Side-chain swaps in a minibinder against the ATP synthase epsilon chain

The target was the ATP synthase epsilon chain of Corynebacterium diphtheriae.

Target sequence: MADITVELVSVERMLWSGKASIVTAQTVEGEIGVLPGHEPLLAQLVDNGVVTIRPVDGDKLVAAVQGGFLSISKEKVTILAEYAIWADEVNTAESESHLQADDEISKARAEAELKAVRRKAEA

Starting binder sequence: HNLTPEEKKQIYQRPAVGIINDHLQGAQDEREAIAKGILPAPDPAEAIATVDRRMEKLRAMRARVRQ

Predicted structure:
């Protein structure tokens, strides 16, 4: 069956590498779903976004992603994030407290984290 | 056979730098192609500025990988 090779990498660590049937990401130009055969594209990611990955074998993966780039080539899809964390790693109480922060980067990060938790729960 | 946590961190941090360096090289090539008129743009100065902003962001990200 057709699949795509995917890398989800942040400046701090590689979060995931493997084969997937679909990847979704939130870009500054809108949400995009990437299927096998998607034409090449380079897009900028929003500061308060979510990435979902449907591995060919395994459960849906959901990450909060802040900033960086989505790169689609013939060989693979790369999400290169300034910050990324798995929905399952989020401390929701801590994220909620940061929604009140004056710092826009911290607020956007908290928004991304809480969106990822909701998206993971949606099955 | 199993990598230590330090070895795993080293390997994964290096892929991020490699990915960033690849994107920087592509951006520099695009910039040069616009400047030489090889890659057409309706507003070459604006196209170059857009590429320059992308390179600046990529360099800032690369600096964060190393501290």
């Amino acid at each position: 069956m057709a699949d795509i090779t995917v890398e989800l990498v942040s400046v701090e660590r590689m979060l995931w590498s493997g084969k997937a049937s679909i990847v979704t990401a939130q870009t500054v130009e809108g949400e995009i779903g990437v299927l096998p055969g998607h034409e090449p594209l380079l897009a900028q990611l929003v500061d308060n976004g979510v990435v979902t990955i449907r591995p060919v074998d395994g459960d849906k993966l959901v990450a909060a992603v802040q900033g960086g780039f989505l790169s689609i080539s013939k060989e693979k899809v790369t999400i290169l994030a300034e910050y990324a964390i798995w929905a399952d790693e989020v401390n929701t109480a801590e994220s909620e407290s940061h929604l009140q922060a004056d710092d826009e980067i911290s607020k956007a990060r908290a928004e991304a984290e809480l969106k990822a938790v909701r998206r993971k729960a949606e099955a | 056979h199993n990598l230590t946590p330090e070895e795993k961190k080293q390997i994964y941090q290096r892929p991020a730098v490699g990915i960033i360096n690849d994107h920087l090289q592509g951006a520099q090539d695009e910039r040069e192609a616009i400047a030489k008129g090889i890659l057409p743009a309706p507003d070459p100065a604006e196209a170059i500025a857009t590429v320059d902003r992308r390179m600046e962001k990529l360099r800032a990200m690369r600096a964060r990988v190393r501290q």

Nothing here was measured in an experiment; all structures and effects on binding were computed predictions.

1. G26Q outperformed the starting design in silico and became the reference, the design on which further swaps were made. Neither Gly26 nor Gln26, in the binder's first helix, held a lasting contact with the target, so contacts did not explain the gain. Glutamine favors helices more than glycine does and may have steadied the fold.

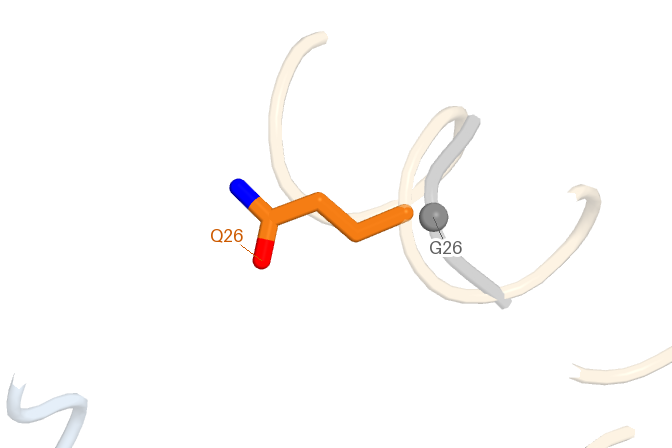
The G26Q site, with the old side chain gray and the new one orange; target residues, blue in close-ups, were too distant to draw here. Here and below, any dashes link polar atoms that lie close in one sampled model; a bond that most other predictions lack is treated as absent in the text.

2. I20V brought a large predicted loss. The binder's Ile20, in the first helix, had rested against target Leu80, and with valine the binder could not be placed reliably. Valine is only one carbon smaller, which suggested that this hydrophobic contact needed isoleucine's full reach.

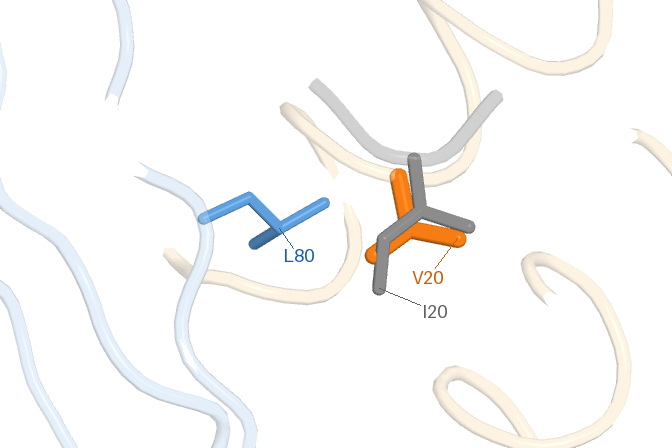
The I20V swap beside target Leu80.

3. K57R/L58Y/R64Q ranked about level with the reference and was not kept. With these second-helix swaps the binder docked differently. Positions 57 and 58 left target Phe69, Tyr58 met target Leu42, and Gln64 only grazed target Gln44, whereas Arg64 had formed a salt bridge with target Glu82. Why the ranking held was unclear from the contacts.

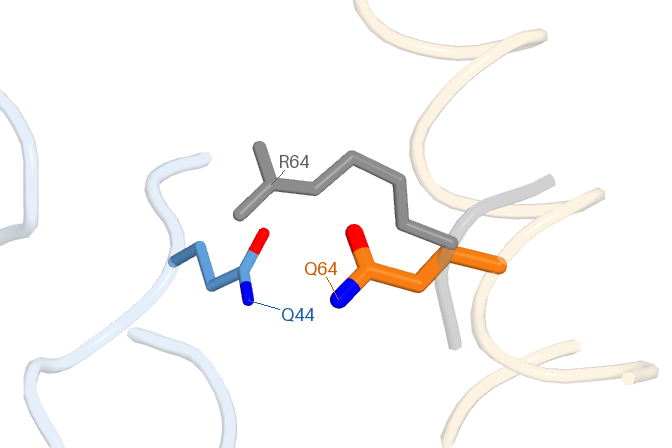
R64Q near target Gln44, with the old binder overlaid on the new pose.

4. A16L underperformed the reference in silico. Ala16, in the binder's first helix, had only brushed target Val9, Ser10 and Leu80. Leucine pressed against target Val9, Val11 and Leu80, but the binder's Met61 lost its contact with Val11. The added bulk may have competed with an existing contact.

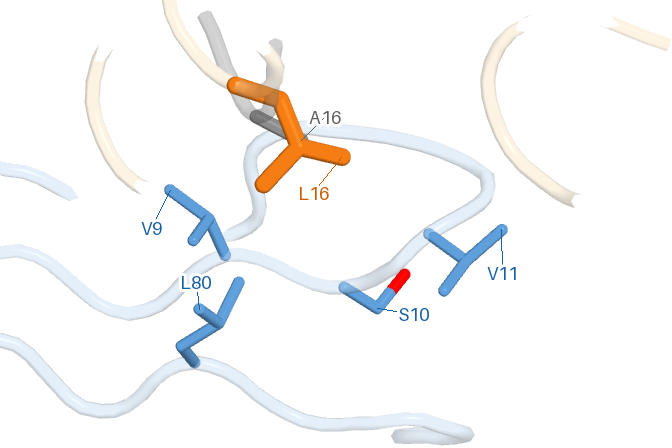
A16L among target Val9, Ser10, Val11 and Leu80.

5. I19M/L58I/R64W ranked lower. In a different binding arrangement, the binder's Met19 lay against target Ser71, Thr78 and Leu80, giving up the Val9 contact that isoleucine had made. Position 58 lost target Phe69, and Trp64 leaned on target Gln44 with no charge to offer Glu82. No single swap could be blamed.

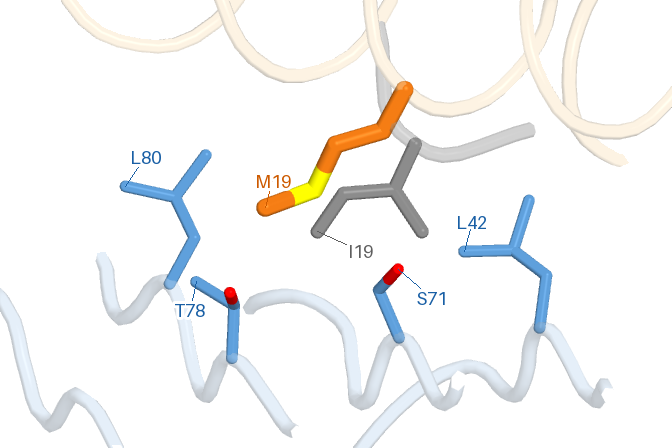
I19M with target Leu42, Ser71, Thr78 and Leu80, the old binder superimposed on the new pose.

6. R14F was predicted to be harmless but no improvement, and the reference stood. Neither arginine nor phenylalanine at this first-helix position engaged the target consistently, which probably explained why exchanging a charge for an aromatic ring mattered so little.

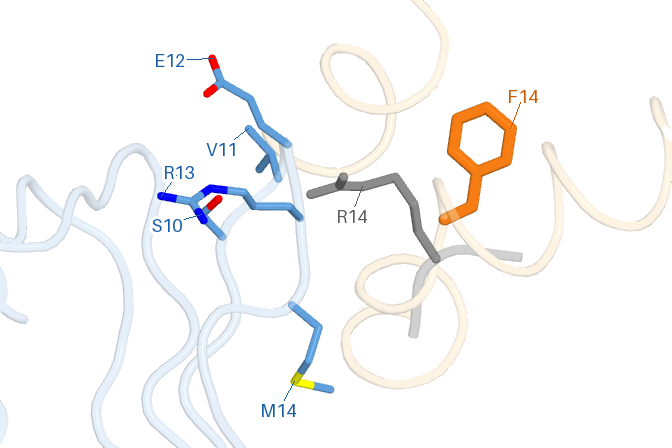
R14F and the target stretch from Ser10 to Met14.

7. I19K gave a slight predicted loss. The binder's Lys19 kept isoleucine's contacts with target Val9 and Thr78 and added a salt bridge to Glu7, but sat near the target's positive Lys76. That repulsion, or the cost of partly burying a charge, may have outweighed both the bridge and the new contacts made by binder Gln13 and Lys57.

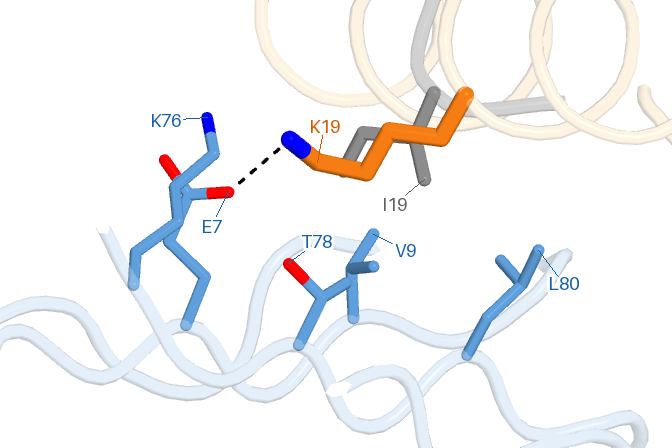
I19K with target Glu7, Val9, Lys76, Thr78 and Leu80.

8. R14A/R54M/K57E ranked far lower, and no dependable complex emerged. In the binder's second helix, Arg54 had lain against target Leu42 and Phe69, and Lys57 against Phe69. Removing three positive charges and adding a negative one near target Glu82 may have been unfavorable, though the swaps were not tested separately.

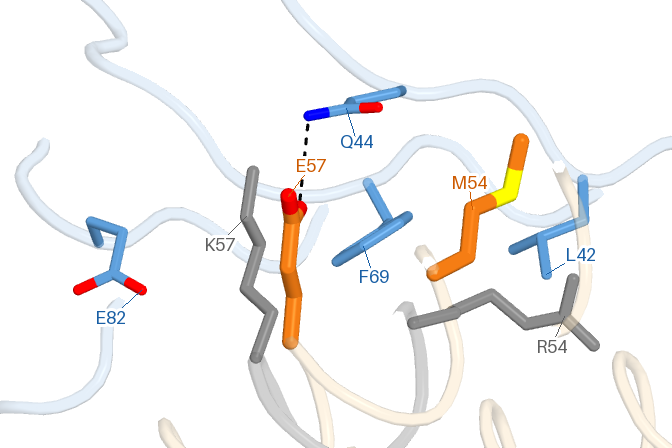
R54M and K57E with target Leu42, Gln44, Phe69 and Glu82.

9. R14H/A16L/R64Y was predicted to be harmful. The binder settled differently, with His14 hydrogen-bonded to target Thr78 and Leu16 against target Phe69, Ser71, Thr78 and Leu80. Tyr64 hydrogen-bonded to target Glu7, and arginine's links to Glu82 were gone. The new contacts apparently did not compensate for leaving the earlier arrangement.

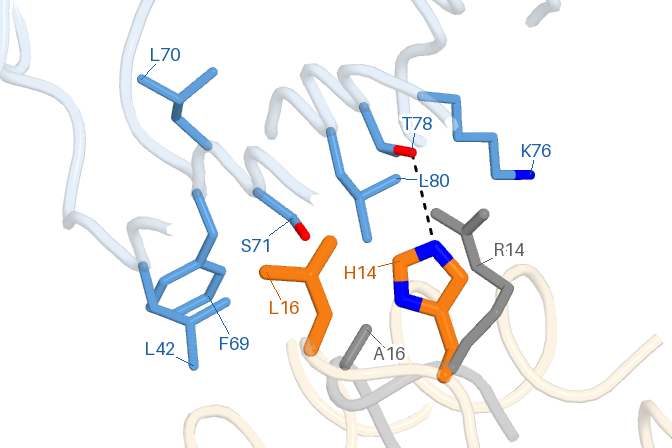
A16L and R14H near target Phe69, Ser71, Thr78 and Leu80, with the old binder overlaid on the new pose.

10. R14Q/A16V/M61W underperformed by a wide margin in silico, leaving the binder's placement uncertain. Its second-helix Met61 had nestled among target Val11, Gly68, Phe69, Leu80 and Glu82. A rigid indole may have been too bulky there, although valine, a poor helix former, could also have contributed at position 16.

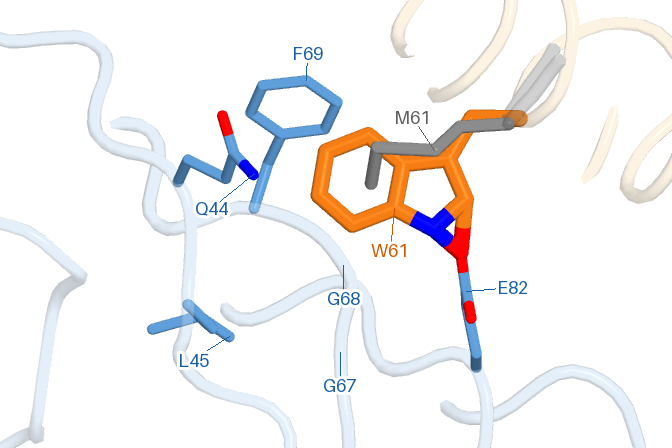
M61W near target Gln44, Gly68, Phe69 and Glu82, with the old binder superimposed on the new pose.

11. A16W/H23N/K57L produced a large predicted loss, with no trustworthy docking. The variant put a very large ring at the binder's Ala16, replaced the His23 that had hydrogen-bonded to target Ser71, and removed the Lys57 that had touched target Phe69. Crowding at position 16 was one plausible cause.

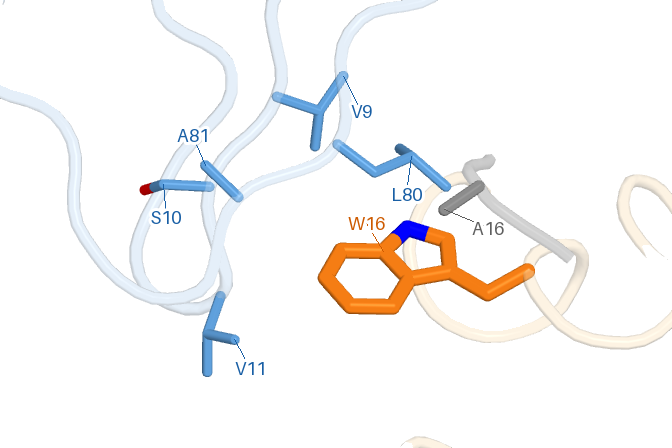
A16W with target Val9, Ser10, Val11, Leu80 and Ala81, the old binder overlaid on the new pose.

12. R14H/A16V/M61F ranked far below the reference, and its contacts could not be assigned with confidence. Like variant 10, it combined Val16 with an aromatic ring in place of the binder's flexible Met61. The pairing appeared poorly tolerated, but neither variant showed which swap was responsible.

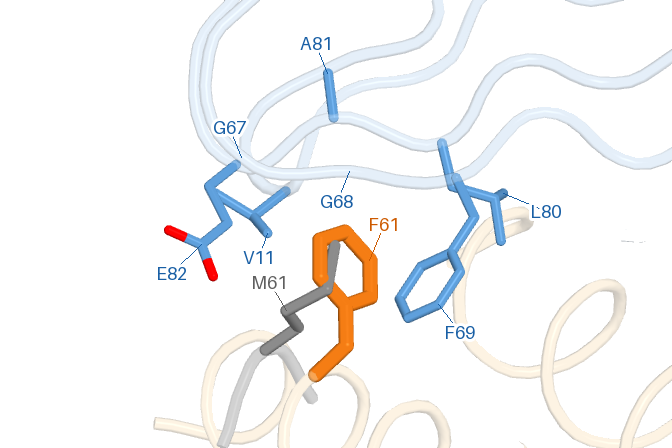
M61F among target Val11, Gly68, Phe69, Leu80 and Glu82.

13. M61L/R64K/V65F brought a large predicted gain and became the reference, with G26Q retained. The binder's Val65 had reached only target Val11, whereas Phe65 covered Val9, Ser10, Val11 and Leu80. Leu61 stayed against target Phe69, Leu80 and Glu82, and Lys64 touched Glu82 without arginine's polar bonds. As the binder shifted, its Lys9 paired with target Glu12 and its Tyr12 engaged target Val9 and the Val11 backbone, while its His23 and Arg54 lost some packing. Fuller coverage of the hydrophobic patch was a likely reason, but the credit belonged to the swaps jointly.

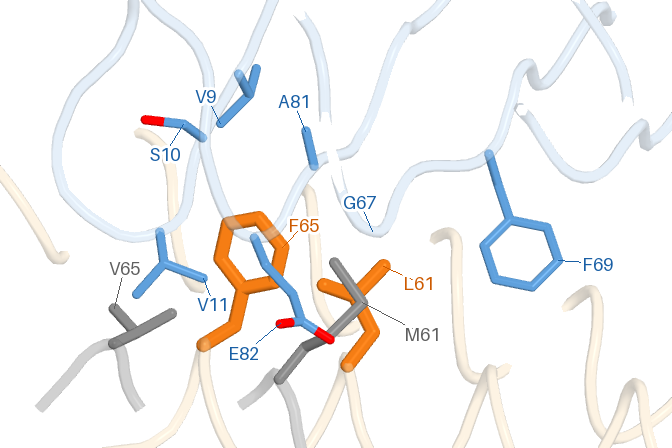
M61L and V65F with target Val9, Ser10, Val11, Phe69 and Glu82.

14. P15F/H23I/R54K outperformed that reference in silico and replaced it. The binder's Phe15 reached target Met14, where proline had made no stable contact. Ile23 traded histidine's hydrogen bond to target Ser71 for nonpolar packing against Ser71, Thr78 and Leu80. Lys54 fitted more closely than arginine against target Leu42 and Phe69 and hydrogen-bonded to the Leu42 backbone. Binder Tyr12 switched its backbone partners to target Ser10 and Met14, and Lys57 bonded to target Gln44, although the Lys9 salt bridge disappeared. Any of the three swaps may have helped.

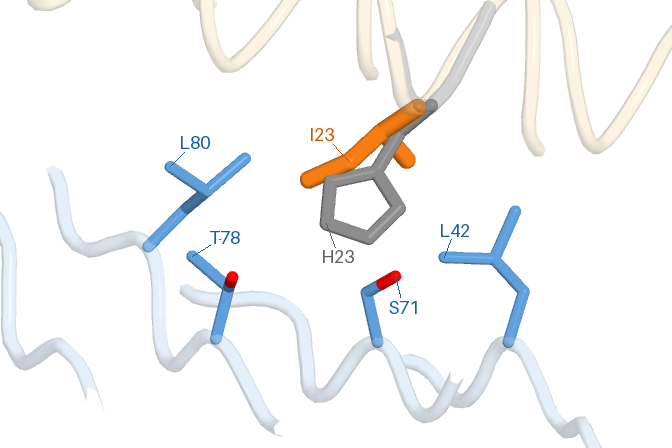
H23I with target Leu42, Ser71, Thr78 and Leu80, the old binder superimposed on the new pose.

15. A16M/K54F/K64R ranked lower. The binder's Met16 spread over target Val9, Ser10 and Leu80, and Arg64 preserved the salt bridge that Lys64 had by then formed with target Glu82. Phe54 still touched target Leu42 and Phe69, but its ring could not supply lysine's hydrogen bond. Binder Ile20, Ile23 and Leu58 also lost packing, so the new bulk may have disturbed the fit elsewhere.

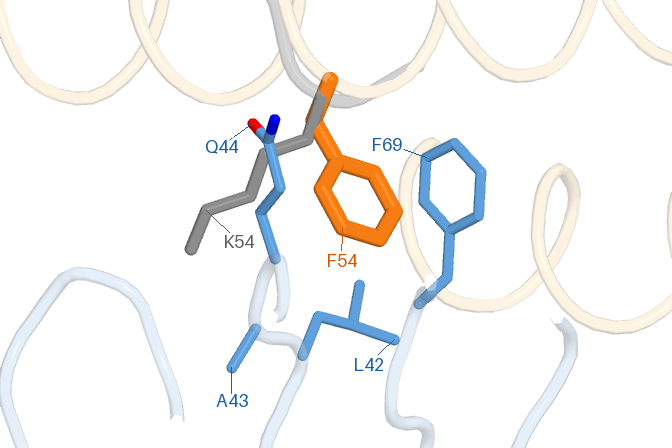
K54F beside target Leu42, Ala43, Gln44 and Phe69.

16. A16L/K57S/F65V was predicted to be roughly neutral and was not adopted. The binder's Val65 gave up most of phenylalanine's contacts, and Ser57 kept target Phe69 but lost Gln44. Meanwhile Leu16 covered target Val9 and Val11, and binder Ile19 also met Val9. The first helix may thus have made up for the missing ring, although leucine at position 16 had not helped in variant 4.

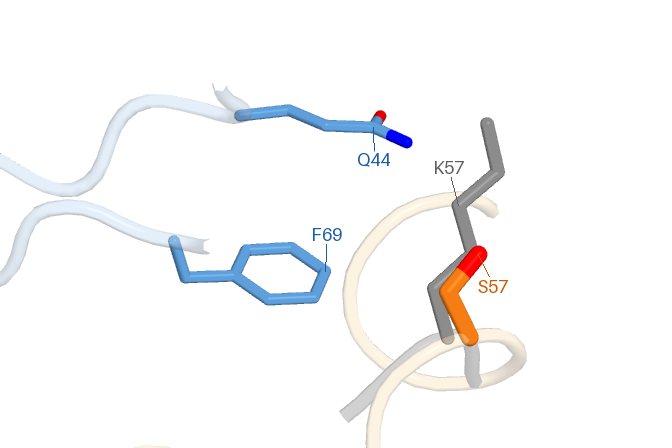
K57S beside target Gln44 and Phe69.

The best design overall was variant 14, carrying P15F/H23I/G26Q/R54K/M61L/R64K/V65F. It ranked far higher than the start, and its interface was predicted with confidence.

Final binder sequence: HNLTPEEKKQIYQRFAVGIINDILQQAQDEREAIAKGILPAPDPAEAIATVDRKMEKLRALRAKFRQ

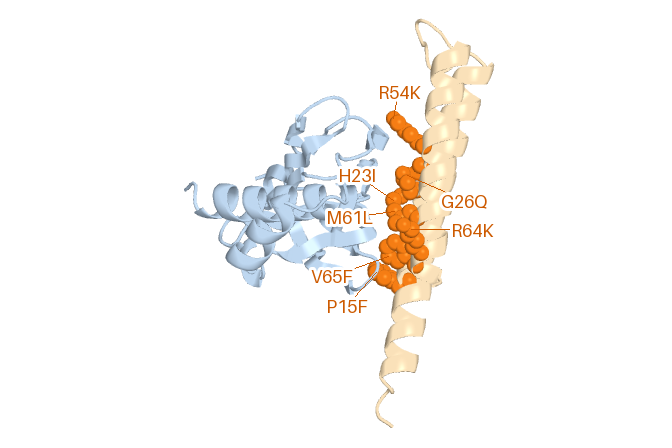
The whole final complex, with the target pale blue, the binder pale orange and the side chains that differ from the start as orange spheres.

The predictions favored a binder that covered the target's exposed strands with closely fitting hydrophobic side chains. These were Ile20 and Ile23 around target Leu80, Leu58 against Leu42 and Phe69, Leu61 against Leu80, Phe65 over Val9 to Val11, and Phe15 on Met14. Polar groups on long side chains completed the modelled interface: binder Tyr12 and Lys54 bonded to the target backbone, Lys57 to Gln44 and Lys64 to Glu82. Glutamine was preferred to glycine at binder position 26, where it eventually touched target Ser73.

The predictions disfavored shortening the binder's Ile20 and, slightly, placing lysine at position 19. No variant that enlarged Ala16 ranked higher. Aromatic rings at position 61 and the joint loss of positive charge at 54 and 57 also looked best avoided, though that evidence came only from combined swaps.